# Designing a minibinder for a DNA starvation/stationary phase protection protein

The target is the DNA starvation/stationary phase protection protein from Gracilibacteria bacterium.

Target sequence: MMNEETKNLSTSALNHLLAAFTVTAQNARFCHWNVVGPVFEDNHEMFEDLYTFLAESIDEIAERVRALQEFPMSKLADYLTETSLQEYSLPMTAPQMQGAVLKDLEHISDEMHTFIKNTEDDHVTQDLIIGLKKEIEKKAWMFRAMLGK

Starting binder sequence: MFYLAMFQLIIAASAGDEEGAREAVKAALRAIEEFLENGNYYSAEKAKEHLRKVLRNYPEYPFFRRVLEEL

Structure prediction before any mutation:
């Protein structure tokens, strides 16, 4: 049985990621809807691939919080208050959208690094975050490549 | 910011870092105040309940007792 300290640590990390993923998913939708220019098809698909992955990940994170017998942060307003990530606004060019998403994915990956390091006593939560970080870094690579980096 | 502060609080408190724990509690309290300022009384109360639960796990910090008395 998991002790209270370990459960509270895992729950805190998961709720913070839940907020960050939710805001990023909506920013990816924003980009998917509003992107224009000569690489429209590739960008349109890449932003959709991102928010689709984030939507599945959000469910996994929230259900892990429930499995720890806690309740996940569930209000949109609370996510915006919790995360430091900012909602996007037009005007934005396709490269600006790619760059903003890349920067946000890199920020999330850095936070996940800290959470992985500090959730060693909850192997299941740690494993979940490791798997999500792997996919986040793969998405970041895709956006970095689009920018010629 | 509330859950990030709670994460930092638990790390600092479990490591015996009283100054880090104090700063994390202050950050958590600021996040609760933000809920209240936005009229989000439900989330403010849920956050207070969570903060109380965590603070009670570290009775060795006198500052935590003072915060508990005021929540």
């Amino acid at each position: 049985m998991m002790n209270e300290e370990t459960k509270n640590l895992s729950t805190s990390a998961l709720n913070h990621l839940l907020a960050a993923f939710t805001v990023t998913a909506q920013n990816a939708r924003f980009c998917h809807w509003n992107v224009v220019g000569p690489v429209f098809e590739d960008n349109h698909e890449m932003f959709e691939d991102l928010y689709t992955f984030l939507a599945e990940s959000i469910d996994e994170i929230a259900e892990r919080v429930r499995a720890l017998q806690e309740f996940p942060m569930s209000k949109l307003a609370d996510y915006l208050t919790e995360t430091s990530l900012q909602e996007y606004s037009l005007p934005m060019t396709a490269p600006q959208m790619q760059g903003a998403v890349l920067k946000d994915l890199e920020h999330i990956s850095d936070e996940m690094h800290t959470f992985i390091k500090n959730t060693e006593d909850d192997h299941v939560t740690q494993d979940l975050i490791i798997g999500l970080k792997k996919e986040i870094e793969k998405k970041a690579w895709m956006f970095r490549a689009m920018l010629g980096k | 910011m509330f859950y990030l502060a709670m994460f930092q609080l638990i790390i600092a408190a479990s490591a015996g870092d009283e100054e880090g724990a104090r700063e994390a509690v202050k950050a958590a309290l600021r996040a609760i105040e933000e809920f209240l300022e936005n009229g989000n009384y439900y989330s403010a109360e849920k956050a207070k309940e969570h903060l109380r639960k965590v603070l009670r796990n570290y009775p060795e910090y006198p500052f935590f007792r003072r915060v508990l008395e005021e929540l």

Every structure and binding effect here is computed; none has been measured.

## The binder's N-terminus and outer helices

Round 1. If the M1Q variant were made, would it lose grip on the target?

Result: Yes, its predicted grip loosens greatly. At the binder's N-terminus, Q1 keeps the backbone hydrogen bonds that M1 makes with target T81 and E82. Elsewhere, binder F7 loses target S12, and binder N40 loses its hydrogen bond to target D78, so the cost may be indirect.

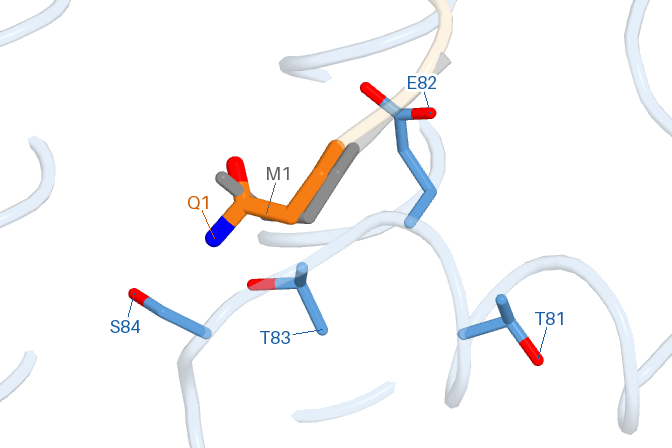
M1Q near target T81 and E82, with the old side chain gray, the new one orange and target residues blue. The close-ups each come from a single predicted structure, whose polar contacts are dashed; the text follows the consensus of the predictions, so the two can differ.

Round 2. Does combining M1Q, M6L and I11T sacrifice binding strength?

Result: Yes, much of the predicted strength is sacrificed. In helix 1 of the running best, M6 grazes target S12 and I11 rests on target N118. The variant cannot be placed reliably, so its contacts are unknown. M1Q is costly alone, which leaves the other changes hard to judge.

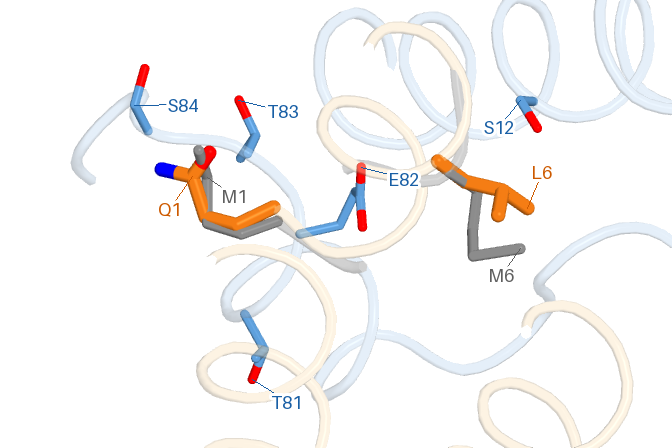
M1Q and M6L with target S12, T81 and E82.

Round 3. How would K53H change the binder's engagement with the target?

Result: It leaves predicted engagement about the same. In helix 3, K53's salt bridge with target E70 gives way to H53 packing against and hydrogen bonding to target E4, while binder V54 loses target N8. The exchange seems roughly even, and the starting design remains the running best.

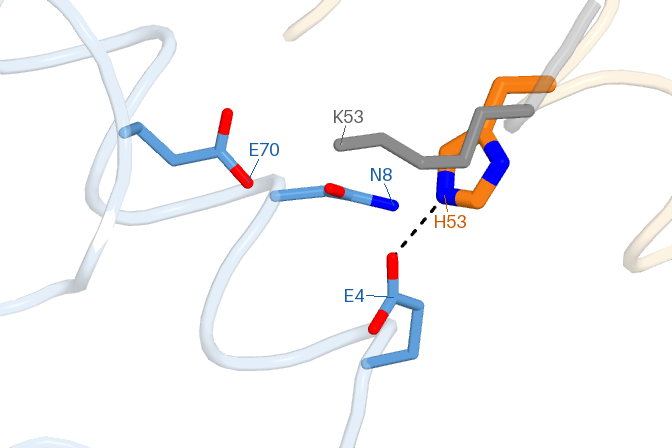
K53H with target E4, N8 and E70.

## Helix 1 and the binder's contacts around target D78

Round 4. What's the verdict on L4G with F35E?

Result: Unfavourable, with much weaker predicted binding. Binder G4 keeps the backbone hydrogen bond to target E82 but has no side chain to replace L4's packing on target H16 and F115. In helix 2, F35 lies against target D78 and T81, whereas E35 brings a negative charge close to D78. Binder E34 and N40 also lose contacts. Lost packing and repulsion could both contribute.

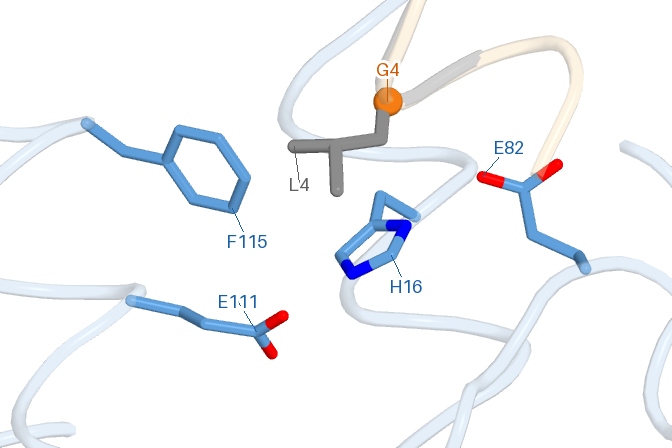
L4G with target H16, E82 and F115.

Round 5. Should the variant with E18A and N40Q be considered a downgrade from the running best?

Result: No, it is a predicted upgrade, and both changes carry forward. Binder position 18, in helix 2, makes no lasting target contact either way. In the loop after that helix, N40 bonds only to target D78. The longer Q40 keeps that hydrogen bond, adds others to target T81 and the A77 backbone, and packs against A77. Binder N38 also gains a bond to T81. This richer network is a plausible cause, though neither change is tested alone.

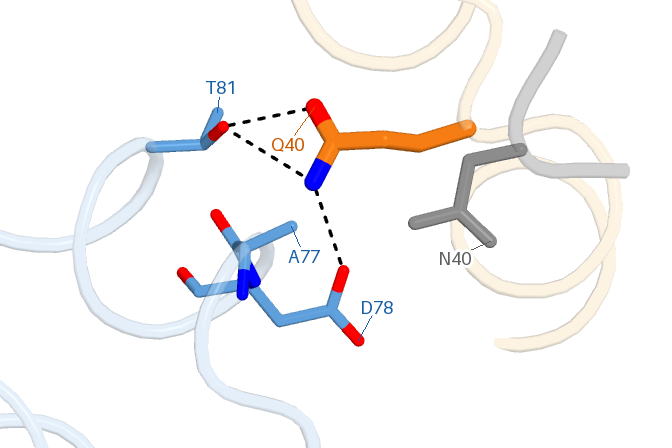
N40Q with target A77, D78 and T81.

Round 6. Gain, loss or no change from F2W?

Result: A large predicted loss, with no dependable placement on the target. F2, at the start of helix 1, hydrogen bonds to target E82 through its backbone, which tryptophan could also do. The contacts do not explain the loss.

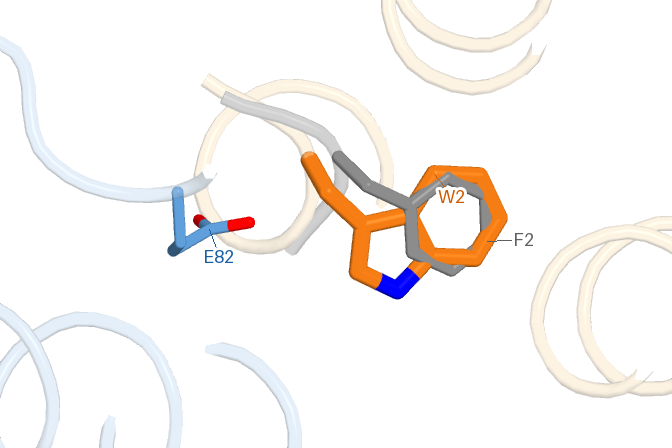
F2W beside target E82, with the variant overlaid on the earlier design's pose.

Round 7. Would the F7Y variant lose grip on the target?

Result: No, its predicted grip stays about the same. Binder F7 nestles among target L9, S12, A13, F115 and N118. Y7 loses S12 but touches target T114 and hydrogen bonds to its backbone and to N118; binder M1 loses target S84. The new bonds may only repay the cost of taking a hydroxyl out of water. F7 stays.

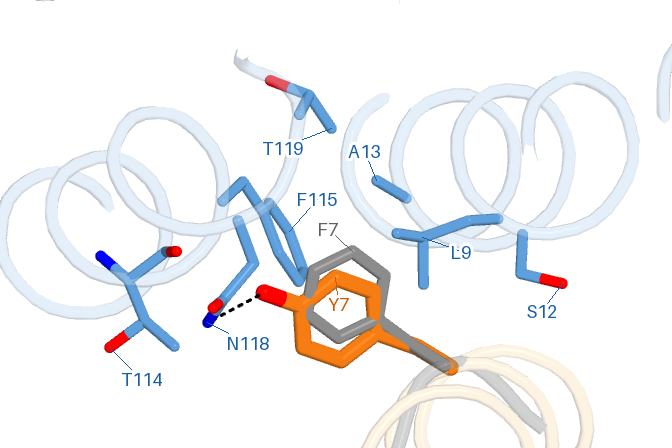
F7Y with target L9, S12, A13, T114, F115 and N118.

Round 8. Do F7Y, I11K and Q40D together sacrifice binding strength?

Result: Yes, predicted strength falls sharply. Binder Y7 repeats its round 7 contacts, and K11 keeps I11's packing on target L9 and N118 while adding a hydrogen bond to N118. D40 trades the Q40 network for a salt bridge with target K75 and sits near the like-charged target D78. Binder F35 and N38 lose their hold on the D78–T81 patch. Disruption there is a likely cause, though K11 may share responsibility.

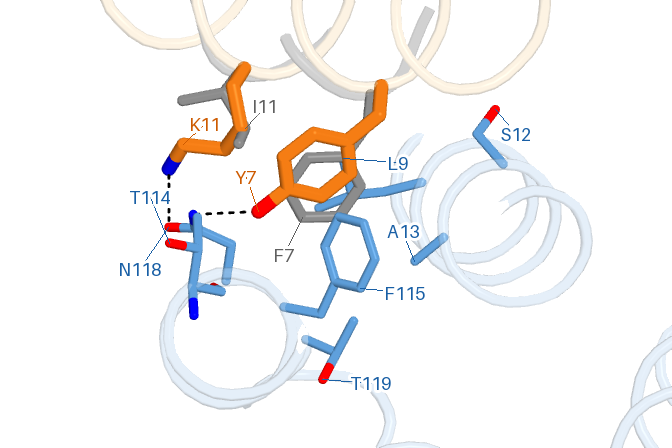
F7Y and I11K with target L9, T114, F115 and N118.

Round 9. How would Y42D alter engagement with the target?

Result: It strengthens predicted engagement, and D42 joins the running best. In helix 3, Y42 lies against target K75, while D42 only brushes it. An acid near a lysine may benefit from charge attraction, but no salt bridge appears here, so that explanation is tentative.

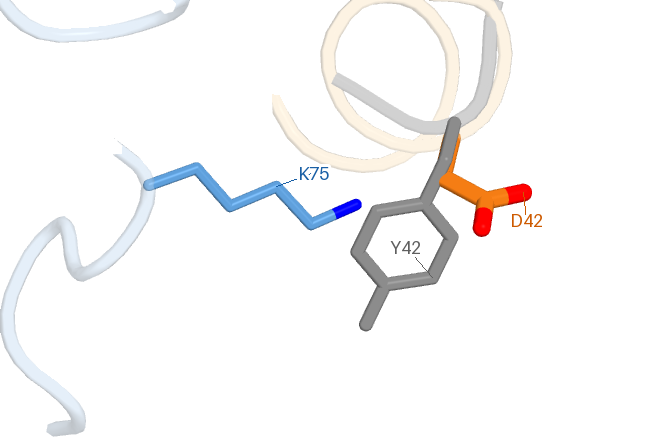
Y42D beside target K75.

## Helix 1 and the target surface around N8 and L9

Round 10. What's the verdict on M1T with I10H?

Result: Unfavourable: predicted binding is far weaker, and no trustworthy pose emerges. In the running best, M1 bonds to target E82 through its backbone, and I10 packs against target E5, N8 and L9. Both changes replace a hydrophobic side chain with a more polar one, and either could be responsible.

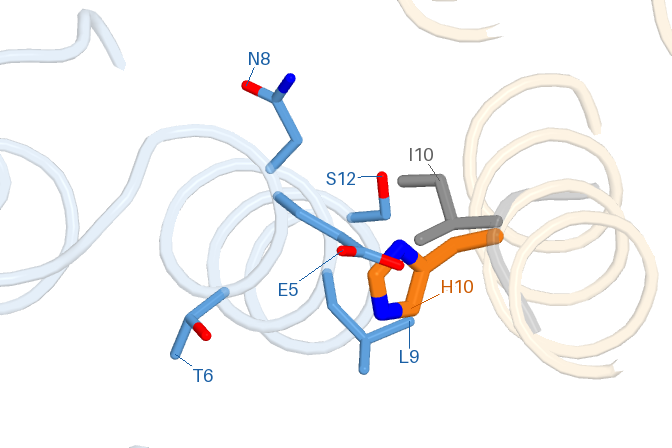
I10H near target E5, N8 and L9, with the variant superimposed on the earlier design's pose.

Round 11. Is the variant with L4Y, F7Y and I10Y a downgrade from the running best?

Result: Yes, a predicted downgrade. Binder Y4 keeps L4's contacts, and Y7 again bonds to target T114 and N118. Y10 retains target N8 and L9 but loses E5. Binder S14's hydrogen bond to E5 and binder K53's salt bridge with target E70 also disappear. F7Y alone is about neutral, so the added bulk at 4 or 10 may be shifting the helix.

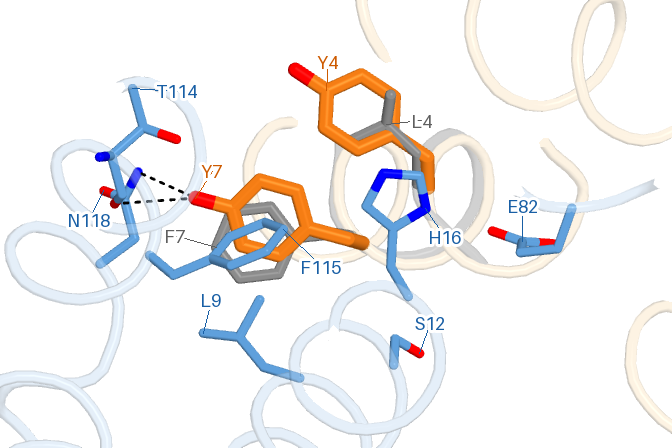
F7Y and L4Y with target H16, E82, T114, F115 and N118.

Round 12. Gain, loss or no change from F2L, I10Q and E34L?

Result: A large predicted loss. Binder L2 keeps the backbone bond to target E82, and L34 touches target T81 as E34 does. Q10 keeps target N8 and L9 but loses E5, against which binder N57 and Y58 now pack. Binder S14 and N38 lose hydrogen bonds to E5 and T81, respectively. These modest shifts do not single out a cause.

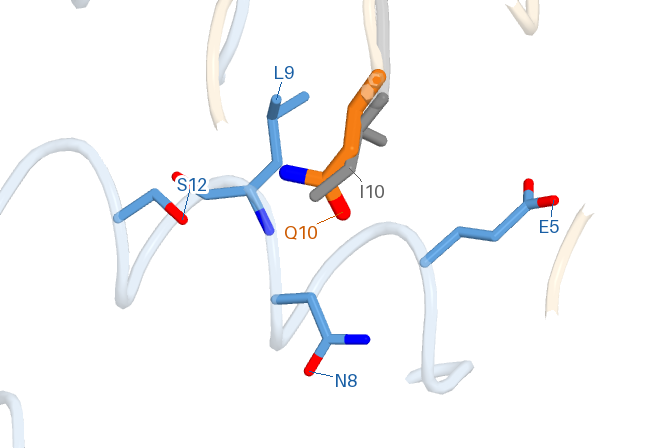
I10Q with target E5, N8 and L9.

Round 13. Would a variant with Y3N, I10W and S43I lose grip on the target?

Result: Yes, its predicted grip loosens drastically, and its position is uncertain. In the running best, Y3 spans target S12, N15, M73 and E82, and S43 in helix 3 hydrogen bonds to target D78. Asparagine is much smaller than tyrosine, isoleucine lacks serine's hydroxyl, and tryptophan adds bulk where I10 meets target N8 and L9. Any of these could matter.

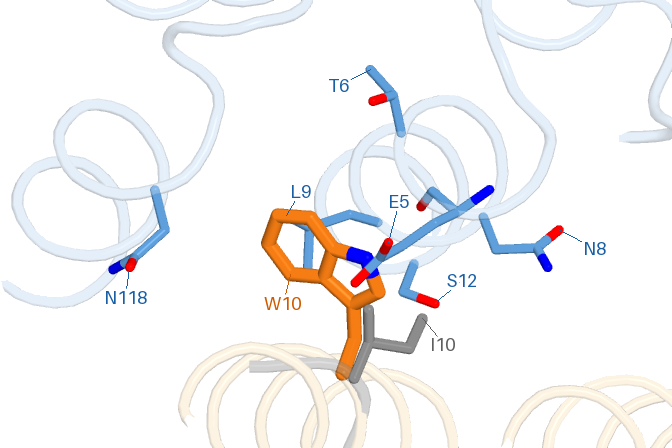
I10W near target E5, N8 and L9, with the variant overlaid on the earlier design's pose.

Round 14. Does M6A sacrifice binding strength?

Result: No, predicted strength is roughly preserved. Both side chains only graze target S12, suggesting that binder position 6 contributes little. Binder Y3 gains target H16, binder H50 gains target N8, and binder D42 forms a salt bridge with target K75, while binder F7, I10 and S14 lose contacts. M6 stays.

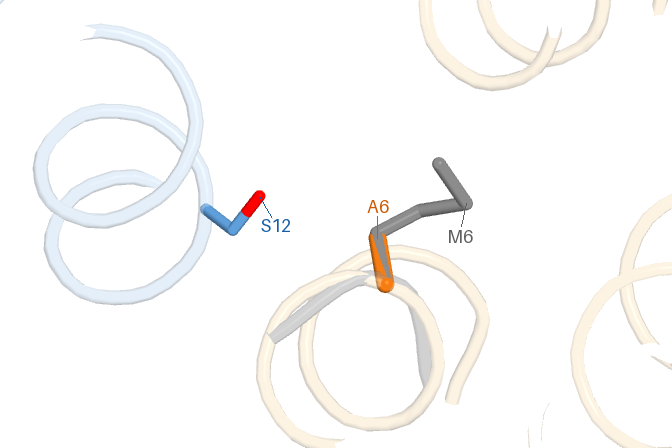
M6A beside target S12.

## Binder contacts near target N118, T81 and E4

Round 15. How would F2L, I11E and Q40M affect engagement with the target?

Result: They greatly weaken predicted engagement, leaving no reliable pose. Binder E11 would put a charge where I11 meets target L9 and N118, and M40 lacks the amide that suits target A77, D78 and T81. F2L, at a backbone contact with target E82, also appears in round 12's loss. The effects cannot be separated.

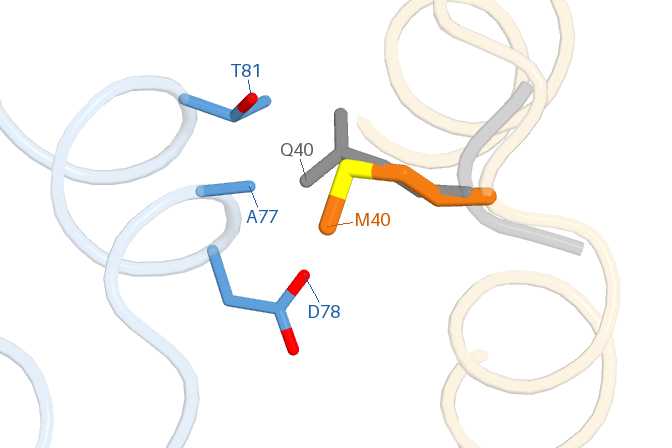
Q40M near target A77, D78 and T81, with the variant superimposed on the earlier design's pose.

Round 16. What's the verdict on I11V, E34I and N38R?

Result: Favourable: predicted binding improves, and all three carry forward. The smaller binder V11 keeps target N118 but loses L9. In helix 2, I34 has less contact with target T81 than E34 does, and R38 keeps N38's hydrogen bond to T81. Binder Y58 gains packing on target E5, while binder S14 loses its bond there. The contacts offer no clear explanation. Removing an acid and adding a base may suit the region around target D78 and E82.

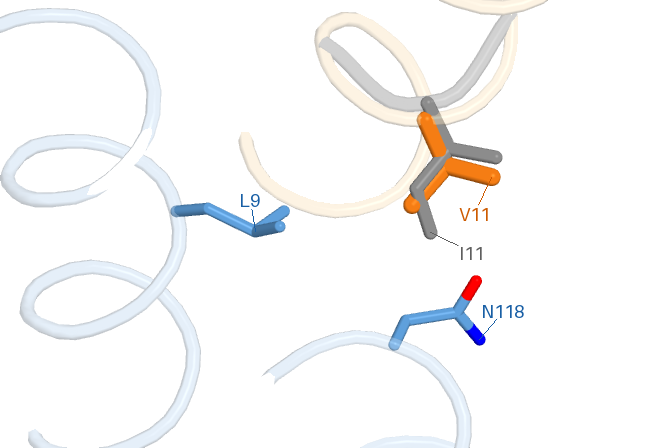
I11V with target L9 and N118.

Round 17. Should the variant with F2K, L4F and V11T count as a downgrade from the running best?

Result: Yes, it is predicted to be a downgrade. Binder K2 keeps the backbone bond to target E82, F4 adds target E111 to L4's contacts, and T11 still meets target N118. Binder F7 gains target T119, while binder Y58 loses its packing on target E5. The extra contacts bring no net benefit, and the cause is unclear.

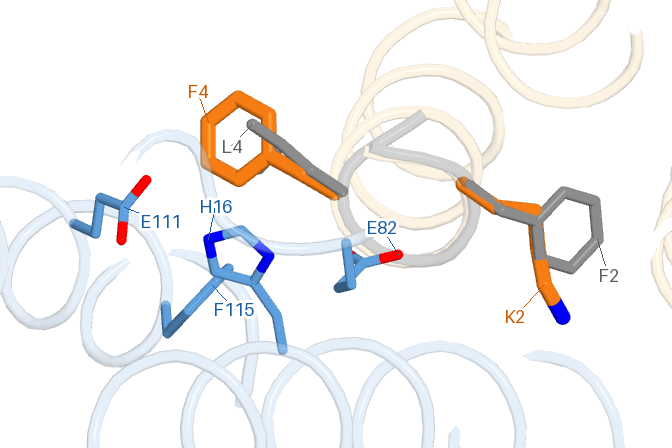
L4F and F2K with target H16, E82, E111 and F115.

Round 18. Gain, loss or no change from A27K and N57Q?

Result: Essentially no predicted change, and neither is kept. Binder position 27, in helix 2, has no lasting target contact. In helix 3, N57 skims target E4 and N8, whereas Q57 packs against E4. Binder D42 gains a salt bridge with target K75, which, as in round 14, comes with no overall gain.

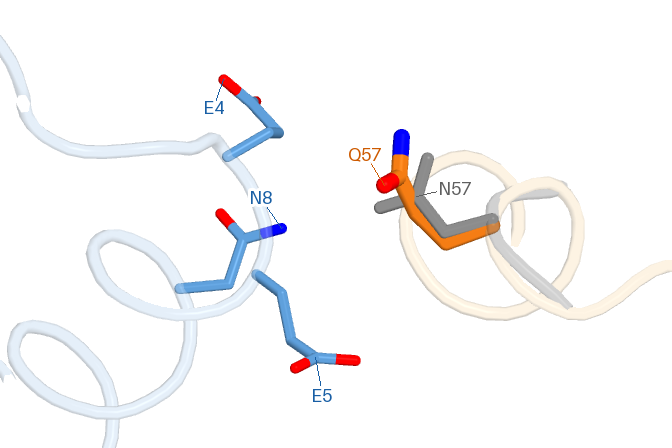
N57Q with target E4, E5 and N8.

## The interface as a whole

The best design comes from round 16 and carries I11V, E18A, E34I, N38R, N40Q and Y42D. Its predicted binding is far better than the starting design's, and its interface is modelled with confidence.

Final binder sequence: MFYLAMFQLIVAASAGDAEGAREAVKAALRAIEIFLERGQYDSAEKAKEHLRKVLRNYPEYPFFRRVLEEL

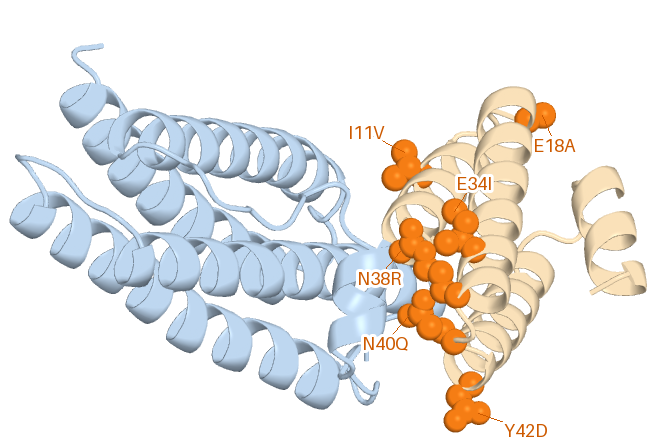
The final complex, with the target pale blue, the binder pale orange and side chains that differ from the start as orange spheres.

The predictions favor a binder whose first four residues hydrogen bond to target E82 through the backbone. Keep M1 and F2, since single replacements at each are costly even though their main contacts use the backbone.

Along helix 1, they favor aromatic Y3 against target S12, N15 and M73, leucine at 4 against target H16 and F115, and phenylalanine or tyrosine at 7 among target L9, A13, F115 and N118. Compact hydrophobic residues suit position 10, at target N8 and L9, and position 11, at target N118. Every variant replacing L4 or I10, or making position 11 polar, has weaker predicted binding, though always alongside other changes.

Around target A77, D78 and T81, the predictions favor F35 for packing and R38, Q40 and S43 for neutral or positively charged hydrogen bonding. Binder V54 and Y58 complete the interface at target N8 and E5. Aspartate suits position 42, near target K75, but acids at 35 and 40 approach target D78 and are best avoided. Extra bulk or a new salt bridge is no guarantee of better predicted binding.